Working the interface of a minibinder against a bacterial acetyltransferase

The landmark of this site is a phenylalanine on a β-strand, with greasy and charged strand residues as its neighbors. It belongs to the target, an acetyltransferase from the Terrabacteria group, and a 94-residue minibinder is modelled against it. Structures and outcomes alike are computed, not measured: each change in binding reflects how a structure prediction model rates that variant's interface.

Target sequence: MAAVEAECFPAAEAASESDLRARFEVFSEHFWVLEADGQLVAFINGLATDSPVIFDDLYENPQAHTRHGAYQTVFGINTRPAYRGRGYASILIEHLIKQARSQQRSGVILTCKKELIPFYQKLGFELDGVSESTHGGAVWHDMTLHL
Starting design: SEDDFLEKFVRELAIIFRQNIMDPDDDDFDEKFEFIKNLLDIIKESGGDKKKLKRRMEEMMKQLEEKAKKGDPVAAANLNFLRMLFSLFFGSSQ

The landmark is target F31. In the starting model, binder V10, L13 and A14 on helix 1 and L40 on helix 2 all touch it. Binder F33, also on helix 2, covers the strand from target L40 to F43. Each step tries swaps on the template, the best design so far. Swaps that rank better are kept; otherwise the template stands.

Problem: What do R11K on helix 1 and F33L on helix 2 do together?
Solution: The pair is predicted to weaken binding greatly. In the template, binder R11 rests on target H30, while F33 covers target L40, V41, A42, F43, N78 and R80. The model places neither new side chain reliably, so their contacts can't be read. Leucine is smaller than phenylalanine and has no ring, which may leave the patch poorly covered. The template stands.

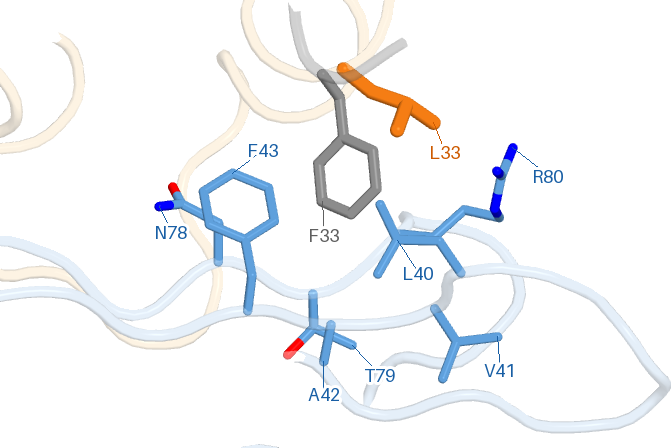
Close-up of F33L, old side chain gray and new one orange, with target L40, V41, A42, F43, N78, T79 and R80 in blue. These views use one predicted model apiece and draw its polar contacts as dashes; the text follows the consensus of the predictions, so the two can differ.

Problem: Can helix 1 take R11K and Q19M while helix 2 takes K44D?
Solution: This trio ranks worse, and the template is unchanged. Binder K44 lies along target E25 and F27 and forms a salt bridge with E25, despite having R23 close by. R11 rests on target H30, and Q19 only grazes Y59 and E60. None of the new side chains is placed dependably. Aspartate reverses the charge at 44, so repulsion from E25 is a likely part of the loss.

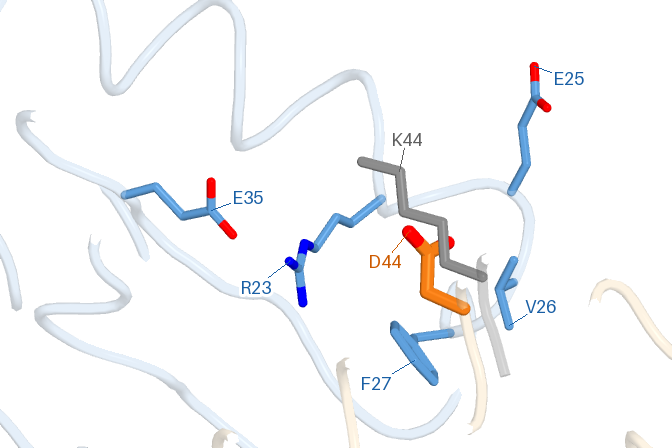
Close-up of K44D with target R23, E25, V26, F27 and E35.

Problem: How does the interface respond to L6N on helix 1 with F29S and D30V at the start of helix 2?
Solution: The calculation strongly disfavors the set, so nothing is kept. Binder F29 sits against target N78, T79 and P81, D30 touches P81, and L6 brushes S28. The variant has no trustworthy pose to compare. Serine is probably too small to replace the phenylalanine's broad contact, though the three swaps can't be separated.

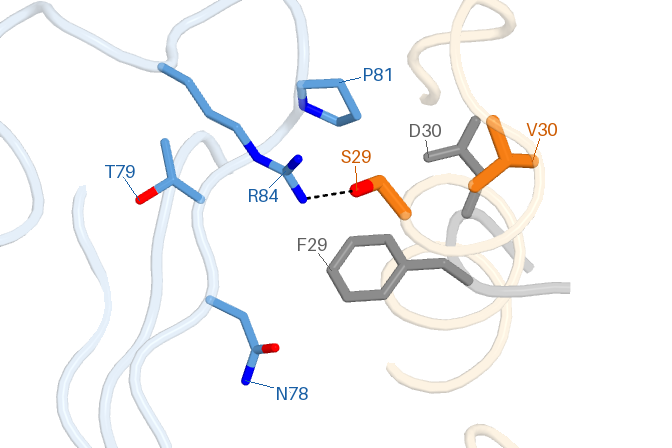
Close-up of F29S and D30V with target N78, T79, P81 and R84.

Problem: What follows from A14S and F17L, both on helix 1?
Solution: Together they score far above the template and are carried forward. A14 touches target H30 and F31. S14 keeps F31, and its side chain hydrogen-bonds to N45 and to the backbone of G46, while its own backbone also bonds to N45. L17 now rests on F31 and N45, where F17 had no steady contact. Serine can offer hydrogen bonds that alanine's side chain can't, which may help, but the two swaps share the credit. Nearby, binder E7 gains hydrogen bonds to target H30 and H65.

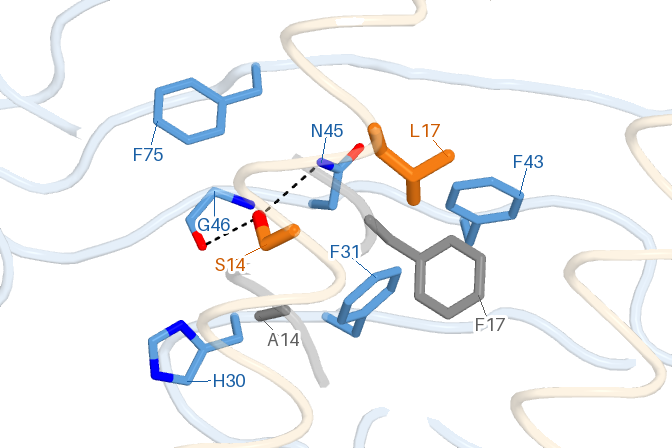
Close-up of A14S and F17L with target H30, F31, F43, N45, G46 and F75.

Problem: Do Q19K near the end of helix 1 and D30A on helix 2 suit the site?
Solution: The pair is computed to be favorable, and both join the template. Q19 has no steady contact; K19 lies against target Y59, and its backbone hydrogen-bonds to H135. D30 rests on target P81, which A30 only grazes. The aspartate's charge has no partner among its contacts, so losing it may cost little. Which swap matters more is unknown.

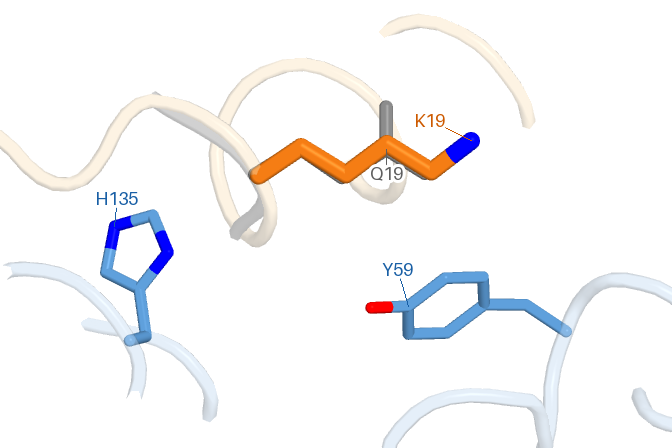
Close-up of Q19K with target Y59 and H135.

Problem: What if E7L goes into helix 1 and I43W into helix 2?
Solution: Binding is predicted to weaken sharply, and the template stays. Binder E7 hydrogen-bonds to target H30 and H65, although E29 is a like charge nearby. L7 merely skims S28, H30 and R67. W43 keeps I43's contact with target F27 and adds V4. Leucine's side chain can't form hydrogen bonds, a plausible cost beside two histidines.

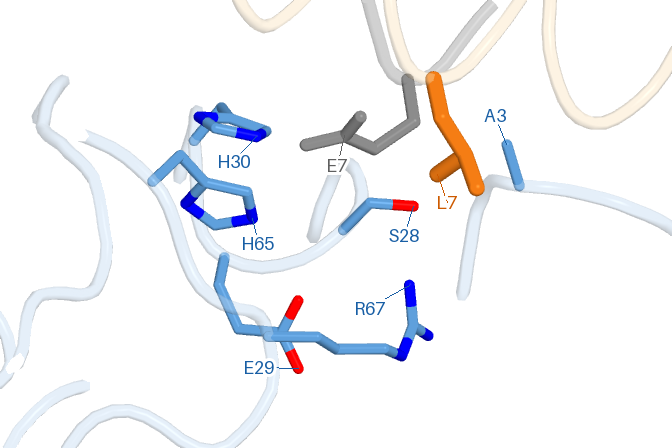
Close-up of E7L with target A3, S28, E29, H30, H65 and R67.

Problem: How much changes with S14A on helix 1 and I21P in the loop that follows?
Solution: Almost nothing: the variant scores level with the template, which is retained. A14 gives up S14's hydrogen bonds to target N45 and G46 but still touches F31 and adds F75. P21 keeps I21's contact with H135 and trades W140 for G136. The lost hydrogen bonds may matter less than they appear to, or the other changes may offset them.

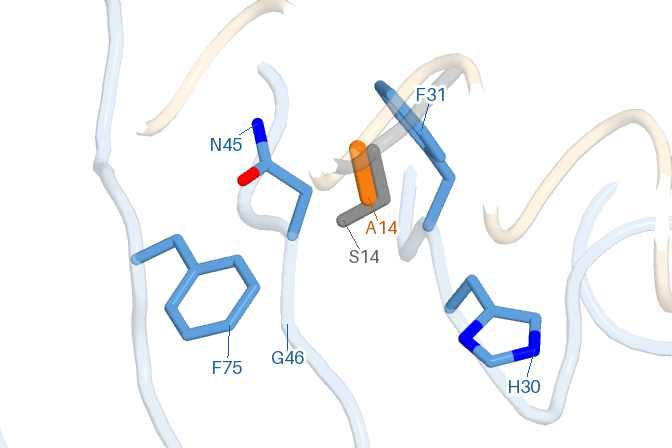
Close-up of S14A with target H30, F31, N45, G46 and F75.

Problem: Can R18K on helix 1 and F33Y on helix 2 stand in for the originals?
Solution: The calculation heavily disfavors them, and the template holds. R18 lies on target Y59 and F75 and hydrogen-bonds to S133; F33 covers target L40 through F43 plus N78, T79 and R80. In the variant the binder shifts, and neither K18 nor Y33 keeps a steady contact. The contacts don't show which swap drives the shift.

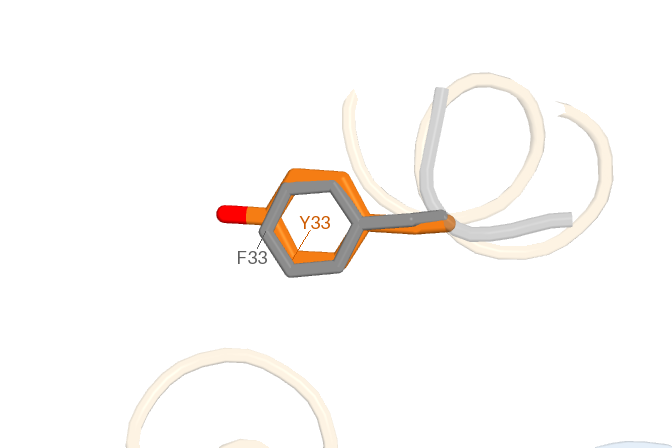
Close-up of F33Y, the old binder laid onto the new pose, with no target residue close enough to be drawn.

Problem: What if F33Y is paired instead with K44Y, also on helix 2?
Solution: This pair, too, ranks far worse, so neither swap is kept. Here Y33 stays in place: it touches target F43, N78, T79 and R80, and its side chain hydrogen-bonds to the backbone of L40, V41 and A42. Y44 leaves target F27 for V26 and rests on R23. These contacts look respectable and don't explain the size of the drop.

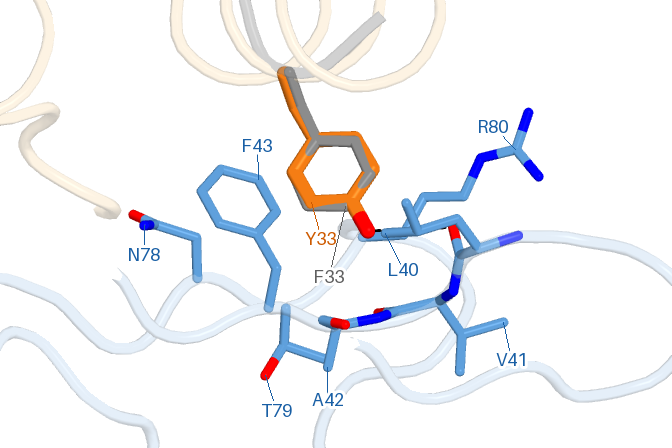
Close-up of F33Y with target L40, V41, A42, F43, N78, T79 and R80.

Problem: Would R18H and F33M, one on each helix, fare differently?
Solution: They are computed to be highly unfavorable, and the template remains. H18 keeps target Y59 and F75 but loses R18's hydrogen bond to S133. M33 holds L40, F43, N78 and R80 while giving up V41, A42 and T79. Methionine is greasy but not aromatic, so the missing ring may matter here.

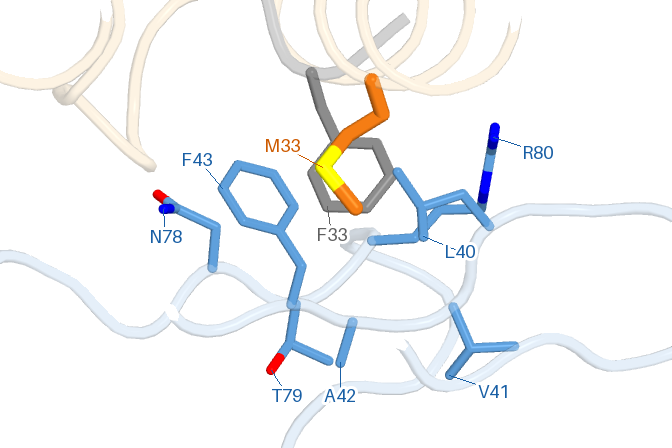
Close-up of F33M with target L40, V41, A42, F43, N78, T79 and R80.

Problem: What do V10L and I15L on helix 1 do alongside F29Y on helix 2?
Solution: The trio is predicted to strengthen binding, and all three enter the template. L10 keeps target F27, H30 and F31 and adds S28. L15 keeps Y59 and exchanges L47 for P62. Y29 still rests on N78, P81 and R84, and its side chain now hydrogen-bonds to N78 and to the backbone of T79. Tyrosine keeps the ring and adds a hydroxyl, a likely advantage beside these polar groups, though no single swap is isolated.

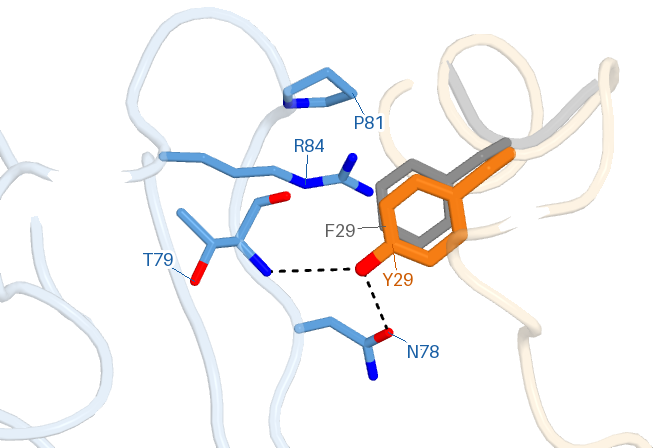
Close-up of F29Y with target N78, T79, P81 and R84.

Problem: Does the site accept I21L in the loop with E34R and K37L on helix 2?
Solution: It scores far below the template, which stands. L21 keeps I21's contacts with target H135 and W140. E34's salt bridge with target R80 disappears, and R34 finds no steady contact. L37 keeps target L40 but loses R80. Two arginines repel each other, which probably hurts at 34.

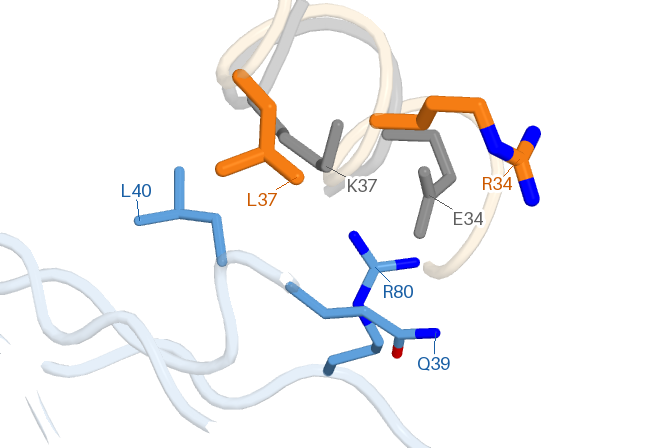
Close-up of K37L and E34R with target Q39, L40 and R80.

Problem: How do Y29D and L40Q, both on helix 2, affect the fit?
Solution: Badly, by a large predicted margin, and the template is untouched. Y29 gives up its contacts with target N78, T79, P81 and R84. Binder L40 leaves a greasy cluster of target F27, F31, L40 and F43. The binder takes a different pose in which neither new residue holds a steady contact. Polar glutamine is likely a poor match for that cluster.

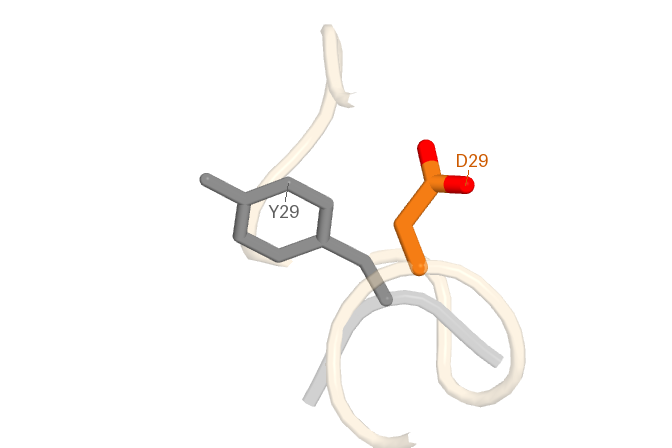
Close-up of Y29D, the old binder laid onto the new pose, with no target residue close enough to be drawn.

Problem: What becomes of the interface with R11L on helix 1 and F33K on helix 2?
Solution: The calculation disfavors the pair by a wide margin; the template stays. R11 touches target H30, P62 and H65, and its side chain hydrogen-bonds to the backbone of P62. F33 covers L40, V41, F43, N78, T79 and R80. Neither replacement is placed with confidence. Lysine would bring a positive charge toward greasy residues and the like-charged R80, a probable mismatch.

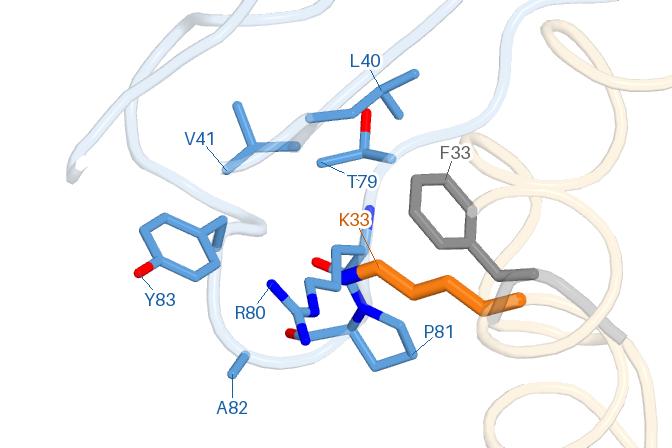
Close-up of F33K, the variant laid onto the earlier design's pose, with target L40, V41, T79, R80, P81, A82 and Y83.

Problem: Can S14Y on helix 1 be combined with K37M and K44E on helix 2?
Solution: The combination ranks far worse, and the template is kept. S14 makes its hydrogen bonds to target N45 and G46, K37 touches L40 and R80, and K44 forms salt bridges with E25 and E35. The model finds no dependable position for the replacements. Glutamate at 44 would face those two acids with a like charge, a likely part of the trouble.

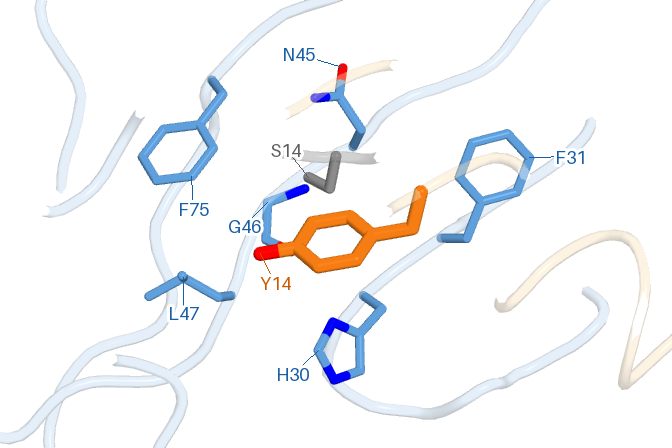
Close-up of S14Y with target H30, F31, N45, G46, L47 and F75.

Problem: What do R18I on helix 1 and E34Q and L40F on helix 2 bring?
Solution: A large predicted loss, so the template stands. I18 keeps target F75, adds Y59 and gains a backbone hydrogen bond to H135. Q34 still hydrogen-bonds to target R80, but being neutral it can't keep E34's salt bridge. F40 retains target F31, L40 and F43 and swaps F27 for V33. That lost charge pair may contribute, yet the contacts explain only part of the result.

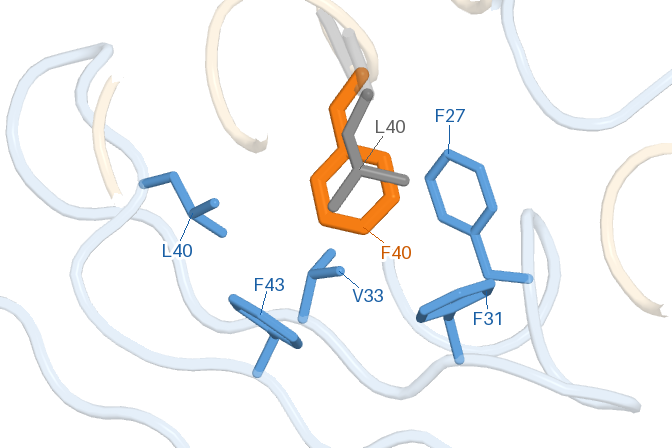
Close-up of L40F with target F27, F31, V33, L40 and F43.

Problem: Is there room on helix 1 for S14L together with R18H?
Solution: The pair is computed to be strongly unfavorable, and the template is unchanged. The binder moves to a different pose: L14 has no steady contact, losing target F31, N45 and G46, while H18 touches P62 instead of F75. Leucine is bulkier than serine and may not fit the same spot, but R18H clouds the reading.

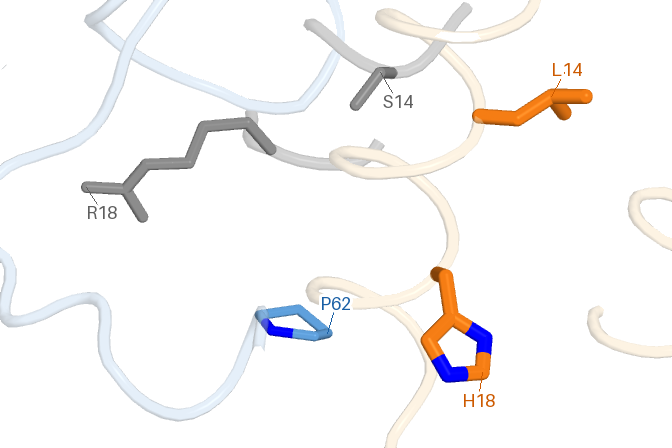
Close-up of R18H and S14L, the old binder laid onto the new pose, with target P62.

The best design overall is therefore the template that took in V10L, I15L and F29Y on top of A14S, F17L, Q19K and D30A. It ranks far better than the starting design.

Final design: SEDDFLEKFLRELSLILRKNIMDPDDDDYAEKFEFIKNLLDIIKESGGDKKKLKRRMEEMMKQLEEKAKKGDPVAAANLNFLRMLFSLFFGSSQ

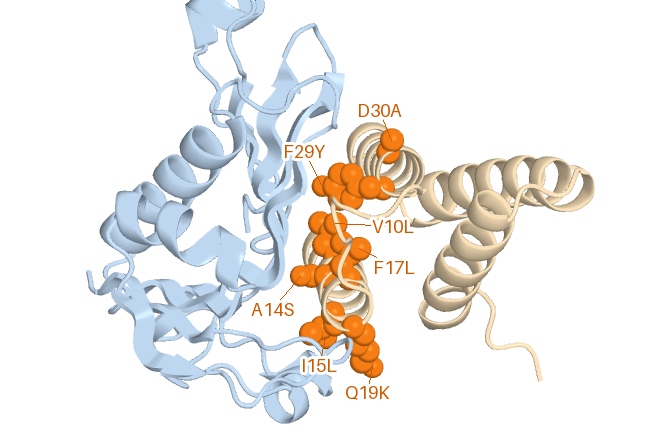
The whole final complex, target pale blue and binder pale orange, with side chains that differ from the start as orange spheres.

What does this target want from a binder? The predictions favor phenylalanine at binder 33, against target L40, V41 and F43: sets containing leucine, tyrosine, methionine or lysine there all fall far behind, though always with a companion swap. They favor leucine at 40, facing target F27 and F31, and an aromatic at 29, where tyrosine arrives in a favorable set while serine and aspartate appear in losing ones. Charge should complement the target: glutamate at 34 for R80, and lysine at 44 for E25 and E35, with acids at 44 best avoided. Position 14 seems to want a small residue, since serine and alanine score alike in context while sets with tyrosine or leucine lose heavily. Keeping E7, R11 and R18 is the safer choice, but their evidence is tangled with other swaps. Leucines at 10, 15 and 17, lysine at 19 and alanine at 30 all arrive in favorable sets, so their separate worth remains open.